# Side-chain substitutions in a minibinder against a Silvanigrellales crotonase

The target was a crotonase from Silvanigrellales, possibly a single domain of the full protein, and the binder was an 82-residue miniprotein.

Target sequence: MSDRFTSLEFNGKKAILQINRPTLLNSLNFQVLKEIHDHCLLLKNNADIQVVIVCGAGEKAFVAGADIKEMLEFKSNKEAQDFSEFGSKTFSLLENLPQIVIARVQGFALGGGLELALACDFIVASEKAKFGLPEVTLGLIPGFGGTQRLARRIGASKAIEWISSAEKYSAADALSCALVNHVVKQEELNSFTDQLSDKIIKNAPTAIRIAKTVIRQGLHCHLESGCALESKEFGNLFLKEESHEGMQAFIEKRPANF

Starting binder sequence: MSAEEARREIREAAEELGLTKATDDQIDFLRQFFLINRFGDDPEDLEFALDAVESVFADNRGDVTDEDLMRLVRAIIEILRR

The two are predicted to dock like this:
Amino acid sequence: MSDRFTSLEFNGKKAILQINRPTLLNSLNFQVLKEIHDHCLLLKNNADIQVVIVCGAGEKAFVAGADIKEMLEFKSNKEAQDFSEFGSKTFSLLENLPQIVIARVQGFALGGGLELALACDFIVASEKAKFGLPEVTLGLIPGFGGTQRLARRIGASKAIEWISSAEKYSAADALSCALVNHVVKQEELNSFTDQLSDKIIKNAPTAIRIAKTVIRQGLHCHLESGCALESKEFGNLFLKEESHEGMQAFIEKRPANF
Amino acid sequence: MSAEEARREIREAAEELGLTKATDDQIDFLRQFFLINRFGDDPEDLEFALDAVESVFADNRGDVTDEDLMRLVRAIIEILRR
């Protein structure tokens, strides 16, 4: 499939997945979702990439929603449900990537755009960024997992307020409720994200992939079951040369070579 | 006011301010974006709305100033209140 509205570019151990519709505020239509889906399938099988940065082209929007014109063309509730399910499954592919996925949010992350950012492992935002789920103003709800991922990230009470009010929230608001991990000046956003990515890349890639998986899967079960999964995977890492290299480099007081 | 009437008035306001190459897609996107986000007259909403208008017209803005784009922001808000 040709990339019409997105790009996936590689630079060493990083990939940049960019939404490129800046004059429509990088809004999501079916083609954009399909391109994201196909990029995730490529990334899933690429062991050389350790960090994926998701971003939007231009200076003012990460992604500012979904394409309402396409939604008005649905002929049945089944078509609307299928569209929602496709977007949700696409974002689940992104969420379950073996890489660390960072949303780099320079501006508007609204509606489907906030849902995309929530599907990333964490968010680095400009102080100019704004967040919200305004779908109720159309008589709808967030359709790409926003009711679920927002509530899990900031708590049900605040998520219900954000969704029901349809308000726009500042980067400072988002930081205060742990929606975003970092807020930086606009001009420092790219360099800060790159430096954080470099810190991640310096560490053992298999250990990071396993840690992400254990965290995400463990949160679906009781604490004791999550700890059992953690112990099993801790033991499995002792089968990997990375753990022996890491421990040996530590004892020898040298950088590890993963 | 109908969607068609709102688009027509927004186009007229944009053209009066010098955005003579505004496309139908740009006009309709702005109409929808302002409606879903319910921009009002408070300073934070105006700043948001200005950022959106600036980005939408980034490729065909010409010599239109930020002051004129803010006039368009206020015009869109007023049109959609009717």

The site on the target combined nonpolar residues (L24, L25, A64, I68, F108, L110, P134 and L138) with the positively charged lysines K60, K69, K130 and K168. The binder met it with its second and third helices and the loop between them. Every structure and outcome described here was predicted by computer, and none was measured.

## Trial 1: F33→L/D59→S

Binder F33, on helix 2, lay against target L25, A64, F108 and L110, while loop residue D59 only grazed target T23. The variant was expected to be a weaker binder than the start and was dropped.

Leucine made only faint contact with target L25 and A64, and binder A52 lost target F108. Serine grazed the target as aspartate had, so the likelier cause was that leucine could not fill the aromatic ring's space.

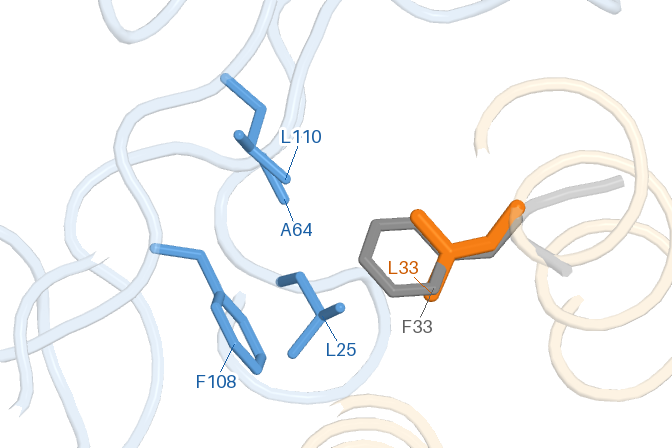
F33→L beside target L25, A64, F108 and L110, with the old side chain gray, the new one orange and target residues blue. Throughout, dashed lines are the polar contacts of just the one model drawn; the text follows the consensus of the predictions, so the two can differ.

## Trial 2: I36→M/R38→G

On helix 2, binder I36 touched target P134 and L138 and hydrogen-bonded through its backbone to target T137, against which loop residue R38 also rested. The pair was inferior by the score, leaving the start as the running best.

Methionine preserved the isoleucine's contacts, but glycine made no lasting contact, and binder F33 lost target A64. Removing arginine may have cost packing and loosened the loop, although neither substitution was tested alone.

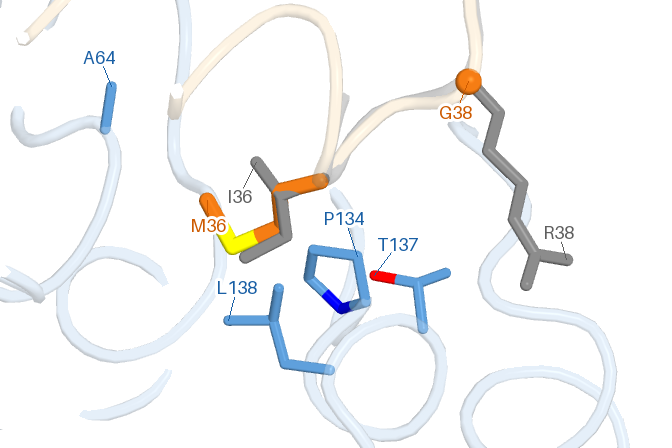
I36→M/R38→G with target A64, P134, T137 and L138.

## Trial 3: R38→I/S55→W

Binder R38 leaned on target T137, and S55, on helix 3, lay against target K60. Replacing both was predicted to destabilize the complex greatly, and neither change was kept.

Tryptophan reached target L25, K60 and A61, but isoleucine found no steady partner. Binder F39 and D45 both lost target K168, despite some new packing elsewhere. The bulky indole may have shifted the binder, with the loss of arginine adding to the cost.

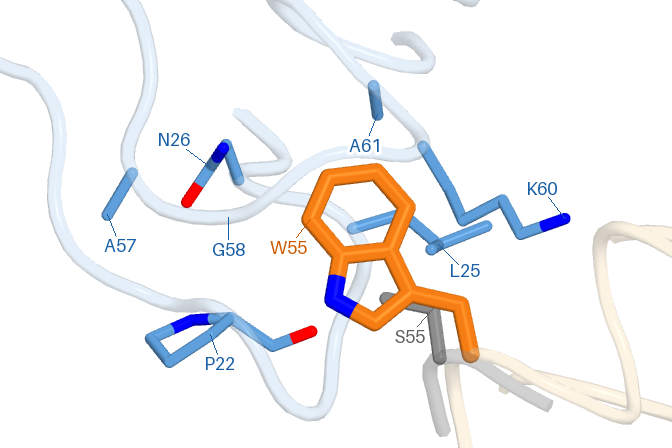
S55→W among target residues including P22, L25, K60 and A61.

## Trial 4: F29→R/D51→E

Binder F29, on helix 2, covered target L24 and L25. On helix 3, D51 touched target F108 and formed a salt bridge with target K60. The variant was about level with the start by the score and was not adopted.

Arginine retained both leucine contacts and added target S27, while binder A52 and V56 reached target L25. Glutamate still touched target K60 but lost the salt bridge and the F108 contact. Gains and losses may have cancelled.

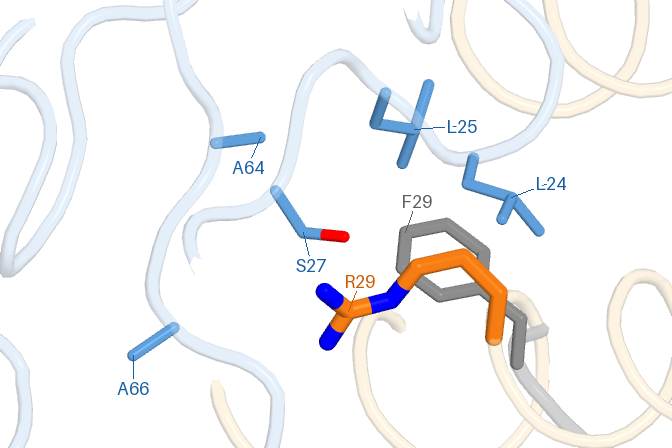
F29→R near target L24, L25, S27, A64 and A66.

## Trial 5: F29→V

Here the binder's ring over target L24 and L25 was exchanged for a small branched side chain, with nothing else altered. The result was expected to be a stronger binder and became the running best.

Valine touched target L24, binder A52 and V56 gained target L25, and binder N37 settled against target K168. A smaller residue probably let the two helices sit closer to the target.

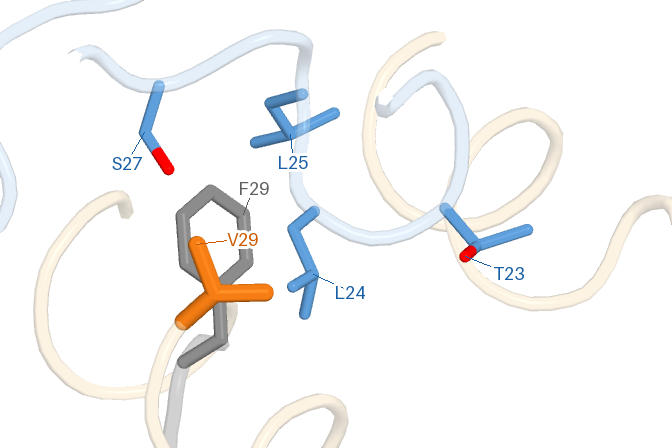
F29→V beside target T23, L24, L25 and S27.

## Trial 6: S55→G/N60→E

In the running best, binder S55 touched target K60 and hydrogen-bonded to the backbone of target P22. Binder N60, in a loop, had no steady partner. The pair was predicted to stabilize the complex, and both substitutions were carried forward.

Glycine only brushed target P22, T23, L25 and K60, while binder Q26 gained a hydrogen bond to target T23. Glycine usually costs helix stability, but here it may have allowed a closer approach. Binder E60 made no lasting contact, yet its charge could have suited this lysine-rich site, so the credit remained undivided.

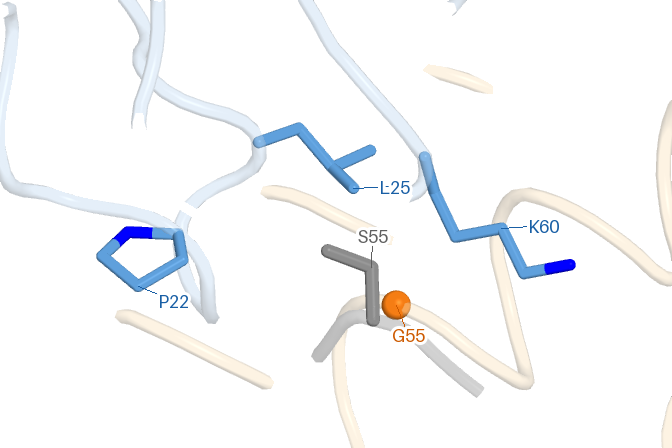
S55→G facing target P22, L25 and K60.

## Trial 7: R38→L/V56→K

Binder R38 rested on target T137, and V56, on helix 3, on target L25. The variant was far inferior to the running best by the score and was discarded.

Leucine made no steady contact, and lysine merely skimmed target T23. Helix 2 also lost contacts with target T23, L25 and I68. A charged side chain was probably a poor substitute for valine against a leucine. However, every variant lacking binder R38 had also fared badly, always with a second substitution present.

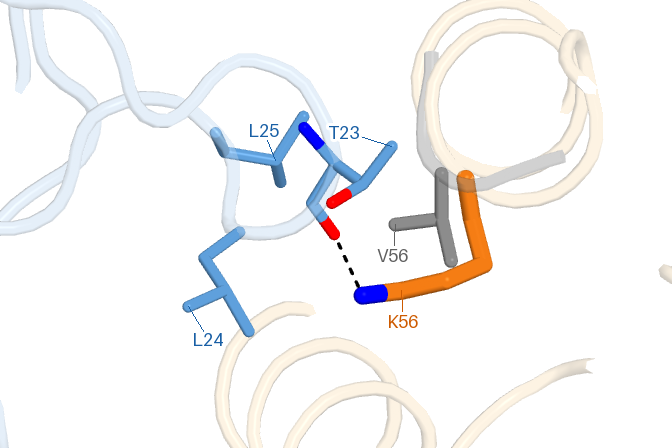
V56→K near target T23, L24 and L25.

## Trial 8: D25→V/F39→Y

Binder D25, on helix 2, formed a salt bridge with target K69, and loop residue F39 lay against target K168. Predicted stability hardly changed, and the running best stood.

Valine traded the salt bridge for packing against target L24, while tyrosine kept the ring's contact with target K168. The salt bridge appeared replaceable, perhaps because the new nonpolar contact compensated.

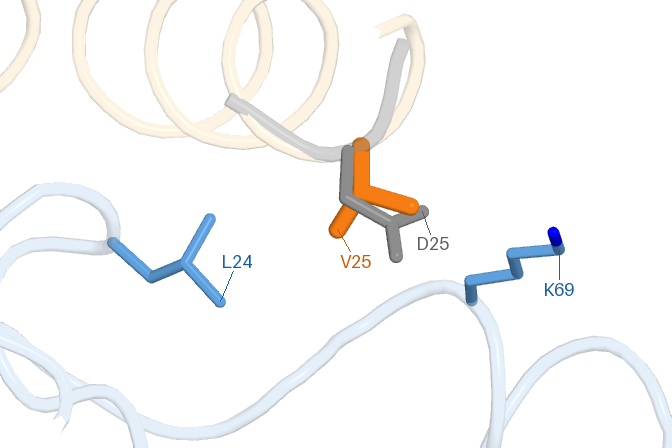
D25→V with target L24 and K69.

## Trial 9: G55→Y

Binder G55 had only glancing contact with target P22, T23, L25 and K60. With tyrosine there, the design was expected to be a much weaker binder, so glycine stayed.

Tyrosine pressed against target P22, L25, G58, K60 and A61 and hydrogen-bonded to the backbone of target A57, G58 and E59. These added contacts did not explain the decline. Together with the tryptophan variant, the result suggested that a large ring fitted here only at the price of strain or of stripping water from the target backbone.

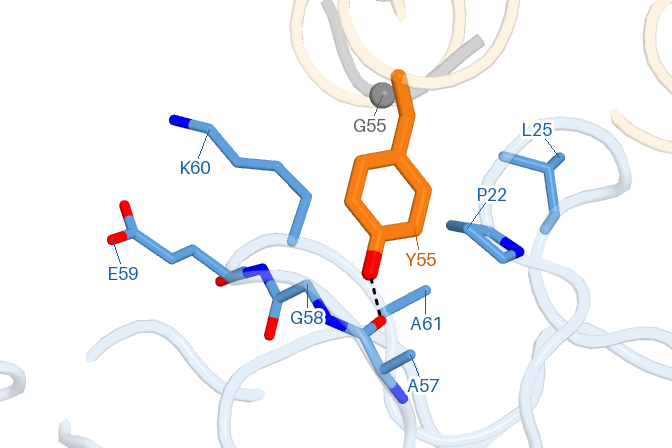
G55→Y among target P22, L25, A57, G58, E59, K60 and A61.

## Trial 10: N37→D

Binder N37, at the end of helix 2, lay against target K168 and hydrogen-bonded to it through the binder backbone. The substitution was predicted to destabilize the complex and was not retained.

Aspartate kept the hydrogen bond but lost the packing and formed no salt bridge with that lysine, although binder D28 gained one with target K69. The new charge may have been costly to hold near nonpolar target L110 and P134.

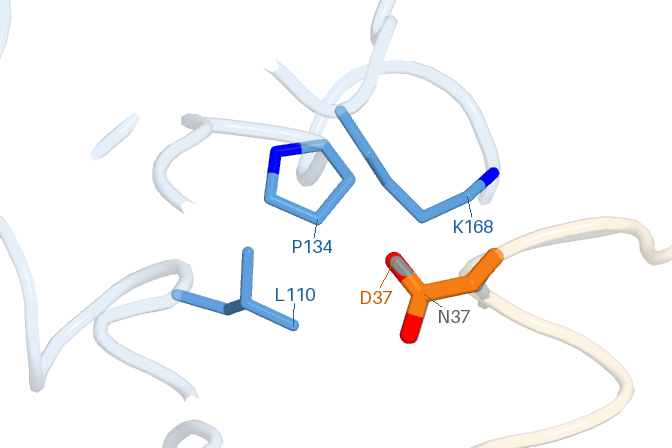
N37→D beside target L110, P134 and K168.

## Trial 11: F48→K/D51→R

On helix 3, binder F48 touched target F108, L110, K130 and K168, while D51 paired with target K60 and touched F108. The variant was inferior by the score, and the running best was unchanged.

Lysine lost target L110 and put a positive charge near target K130. Arginine hydrogen-bonded to the backbone of target K128, but the binder's salt bridges from positions 51 and 45 disappeared. Charge repulsion and reduced nonpolar packing were both plausible causes.

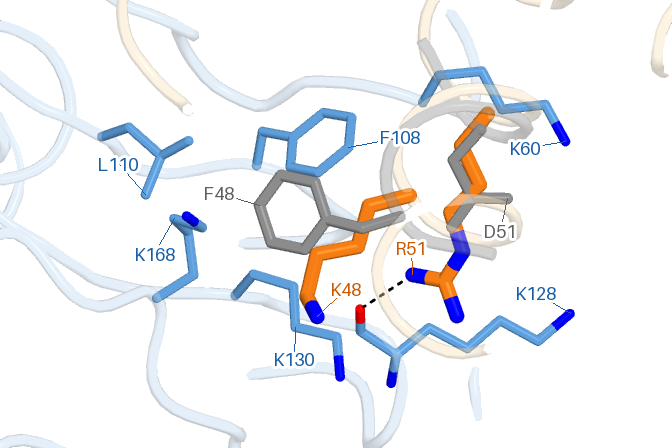
F48→K/D51→R with target K60, F108, L110, K128, K130 and K168.

## Trial 12: D25→E

Binder D25, the salt-bridge partner of target K69, was lengthened by one methylene group. The variant was expected to bind about as well as the running best and was set aside.

Glutamate paired with target R21 instead and touched target L24, but also approached the negative charge of target D67. These effects may have balanced, again suggesting a tolerant position.

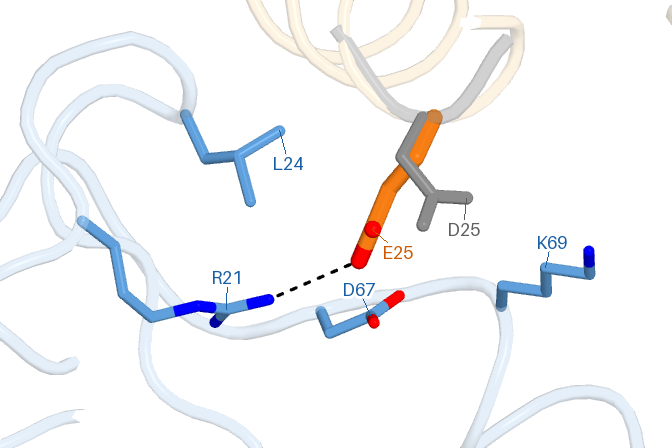
D25→E among target R21, L24, D67 and K69.

## Trial 13: I36→V

Binder I36 sat against target P134 and L138, with its backbone hydrogen-bonded to target T137. Shortening it made little difference by the score, and isoleucine remained.

Valine preserved all of these interactions, so the extra carbon of isoleucine apparently contributed little.

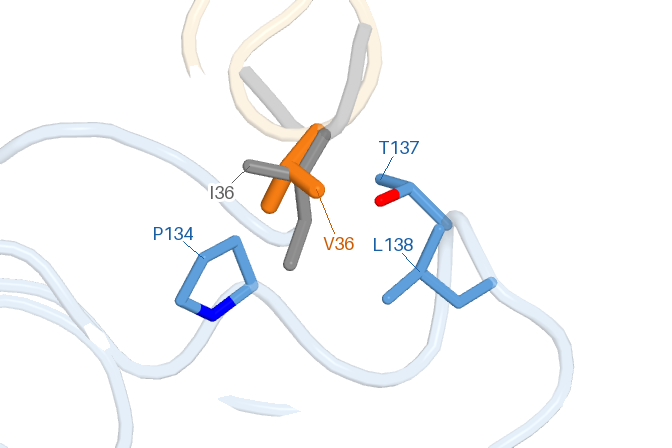
I36→V against target P134, T137 and L138.

## Trial 14: Q26→R

Binder Q26, on helix 2, lay along target T23 and L24 and hydrogen-bonded to the threonine. Arginine was predicted to leave the complex about equally stable and was not carried forward.

The packing survived without the hydrogen bond, while binder D25 reached target L24 and binder D28 paired with target K69. Either the bond mattered little or these gains offset it.

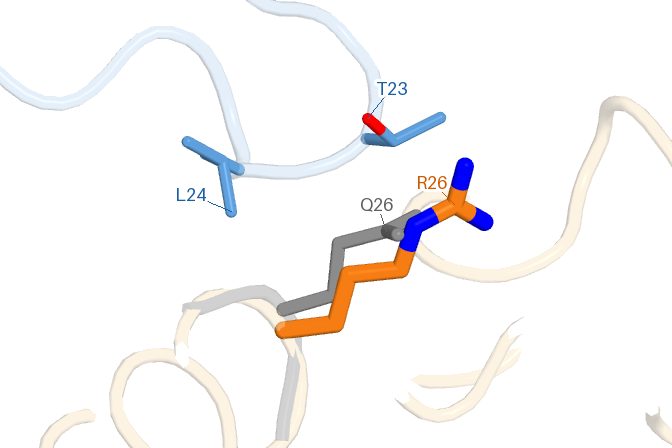
Q26→R alongside target T23 and L24.

## Trial 15: V29→A/F39→V

In the running best, binder V29 touched target L24 and L25, and F39 touched target K168. Shrinking both gave a design that was superior by the score, and it became the running best.

Alanine kept only target L24, and the new valine had no steady partner. Binder N37 lost its packing against target K168, while binder D28 gained a salt bridge with target K69. The contacts did not readily explain the improvement. Alanine's small size and preference for helices may have helped, but its effect was not isolated.

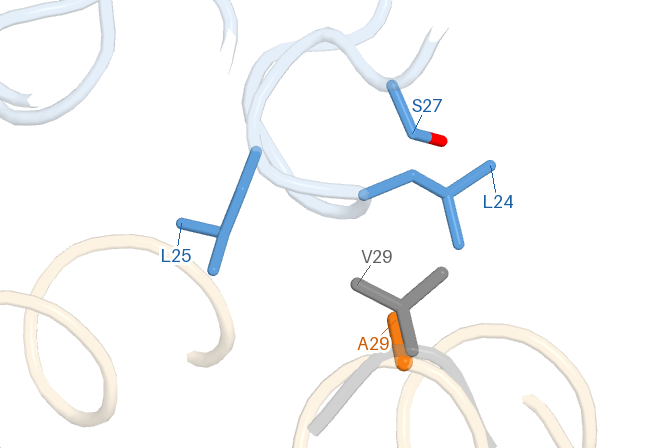
V29→A beside target L24, L25 and S27.

## Trial 16: Q26→E/N37→F

Binder Q26 touched target T23 and L24, hydrogen-bonding to the former, and the backbone of binder N37 bonded to target K168. The variant was expected to be a comparable binder and was not adopted.

Glutamate preserved the glutamine's interactions. Phenylalanine exchanged the backbone bond for packing against target L110 and P134, while binder D28, A29 and F33 lost target K69, L24 and A64, respectively. The new packing may have just offset those losses.

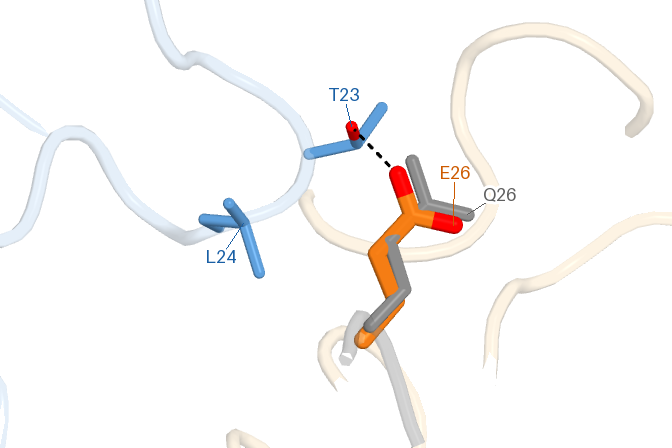
Q26→E next to target T23 and L24.

## The final design and what the target favored

The overall best was the design from trial 15, carrying F29→A/F39→V/S55→G/N60→E relative to the start. It was expected to be a much stronger binder, and its interface was predicted with confidence.

Final binder sequence: MSAEEARREIREAAEELGLTKATDDQIDALRQFFLINRVGDDPEDLEFALDAVEGVFADERGDVTDEDLMRLVRAIIEILRR

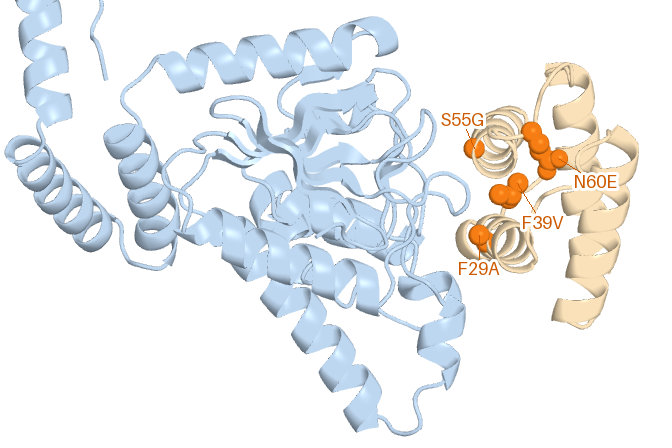
The whole final complex, with the target pale blue, the binder pale orange and side chains that differ from the start as orange spheres.

The predictions favored a nonpolar center, with aromatic binder residues at 33 and 48 over target F108 and L110, isoleucine or valine at 36 against target P134 and L138, and valine at 56 against target L25. Around it, the best design kept binder R38 on target T137 and paired acids with lysines: binder D25 and D28 with target K69, D45 with target K168, and D51 and E54 with target K60. Much of this rested on paired substitutions or on contacts alone, and binder positions 25 and 26 tolerated change.

The predictions also favored small residues at binder positions 29 and 55, namely alanine or valine at the first and glycine at the second. They disfavored a large ring at 55, aspartate at 37, and variants that removed R38 or placed positive charge at 48, 51 or 56.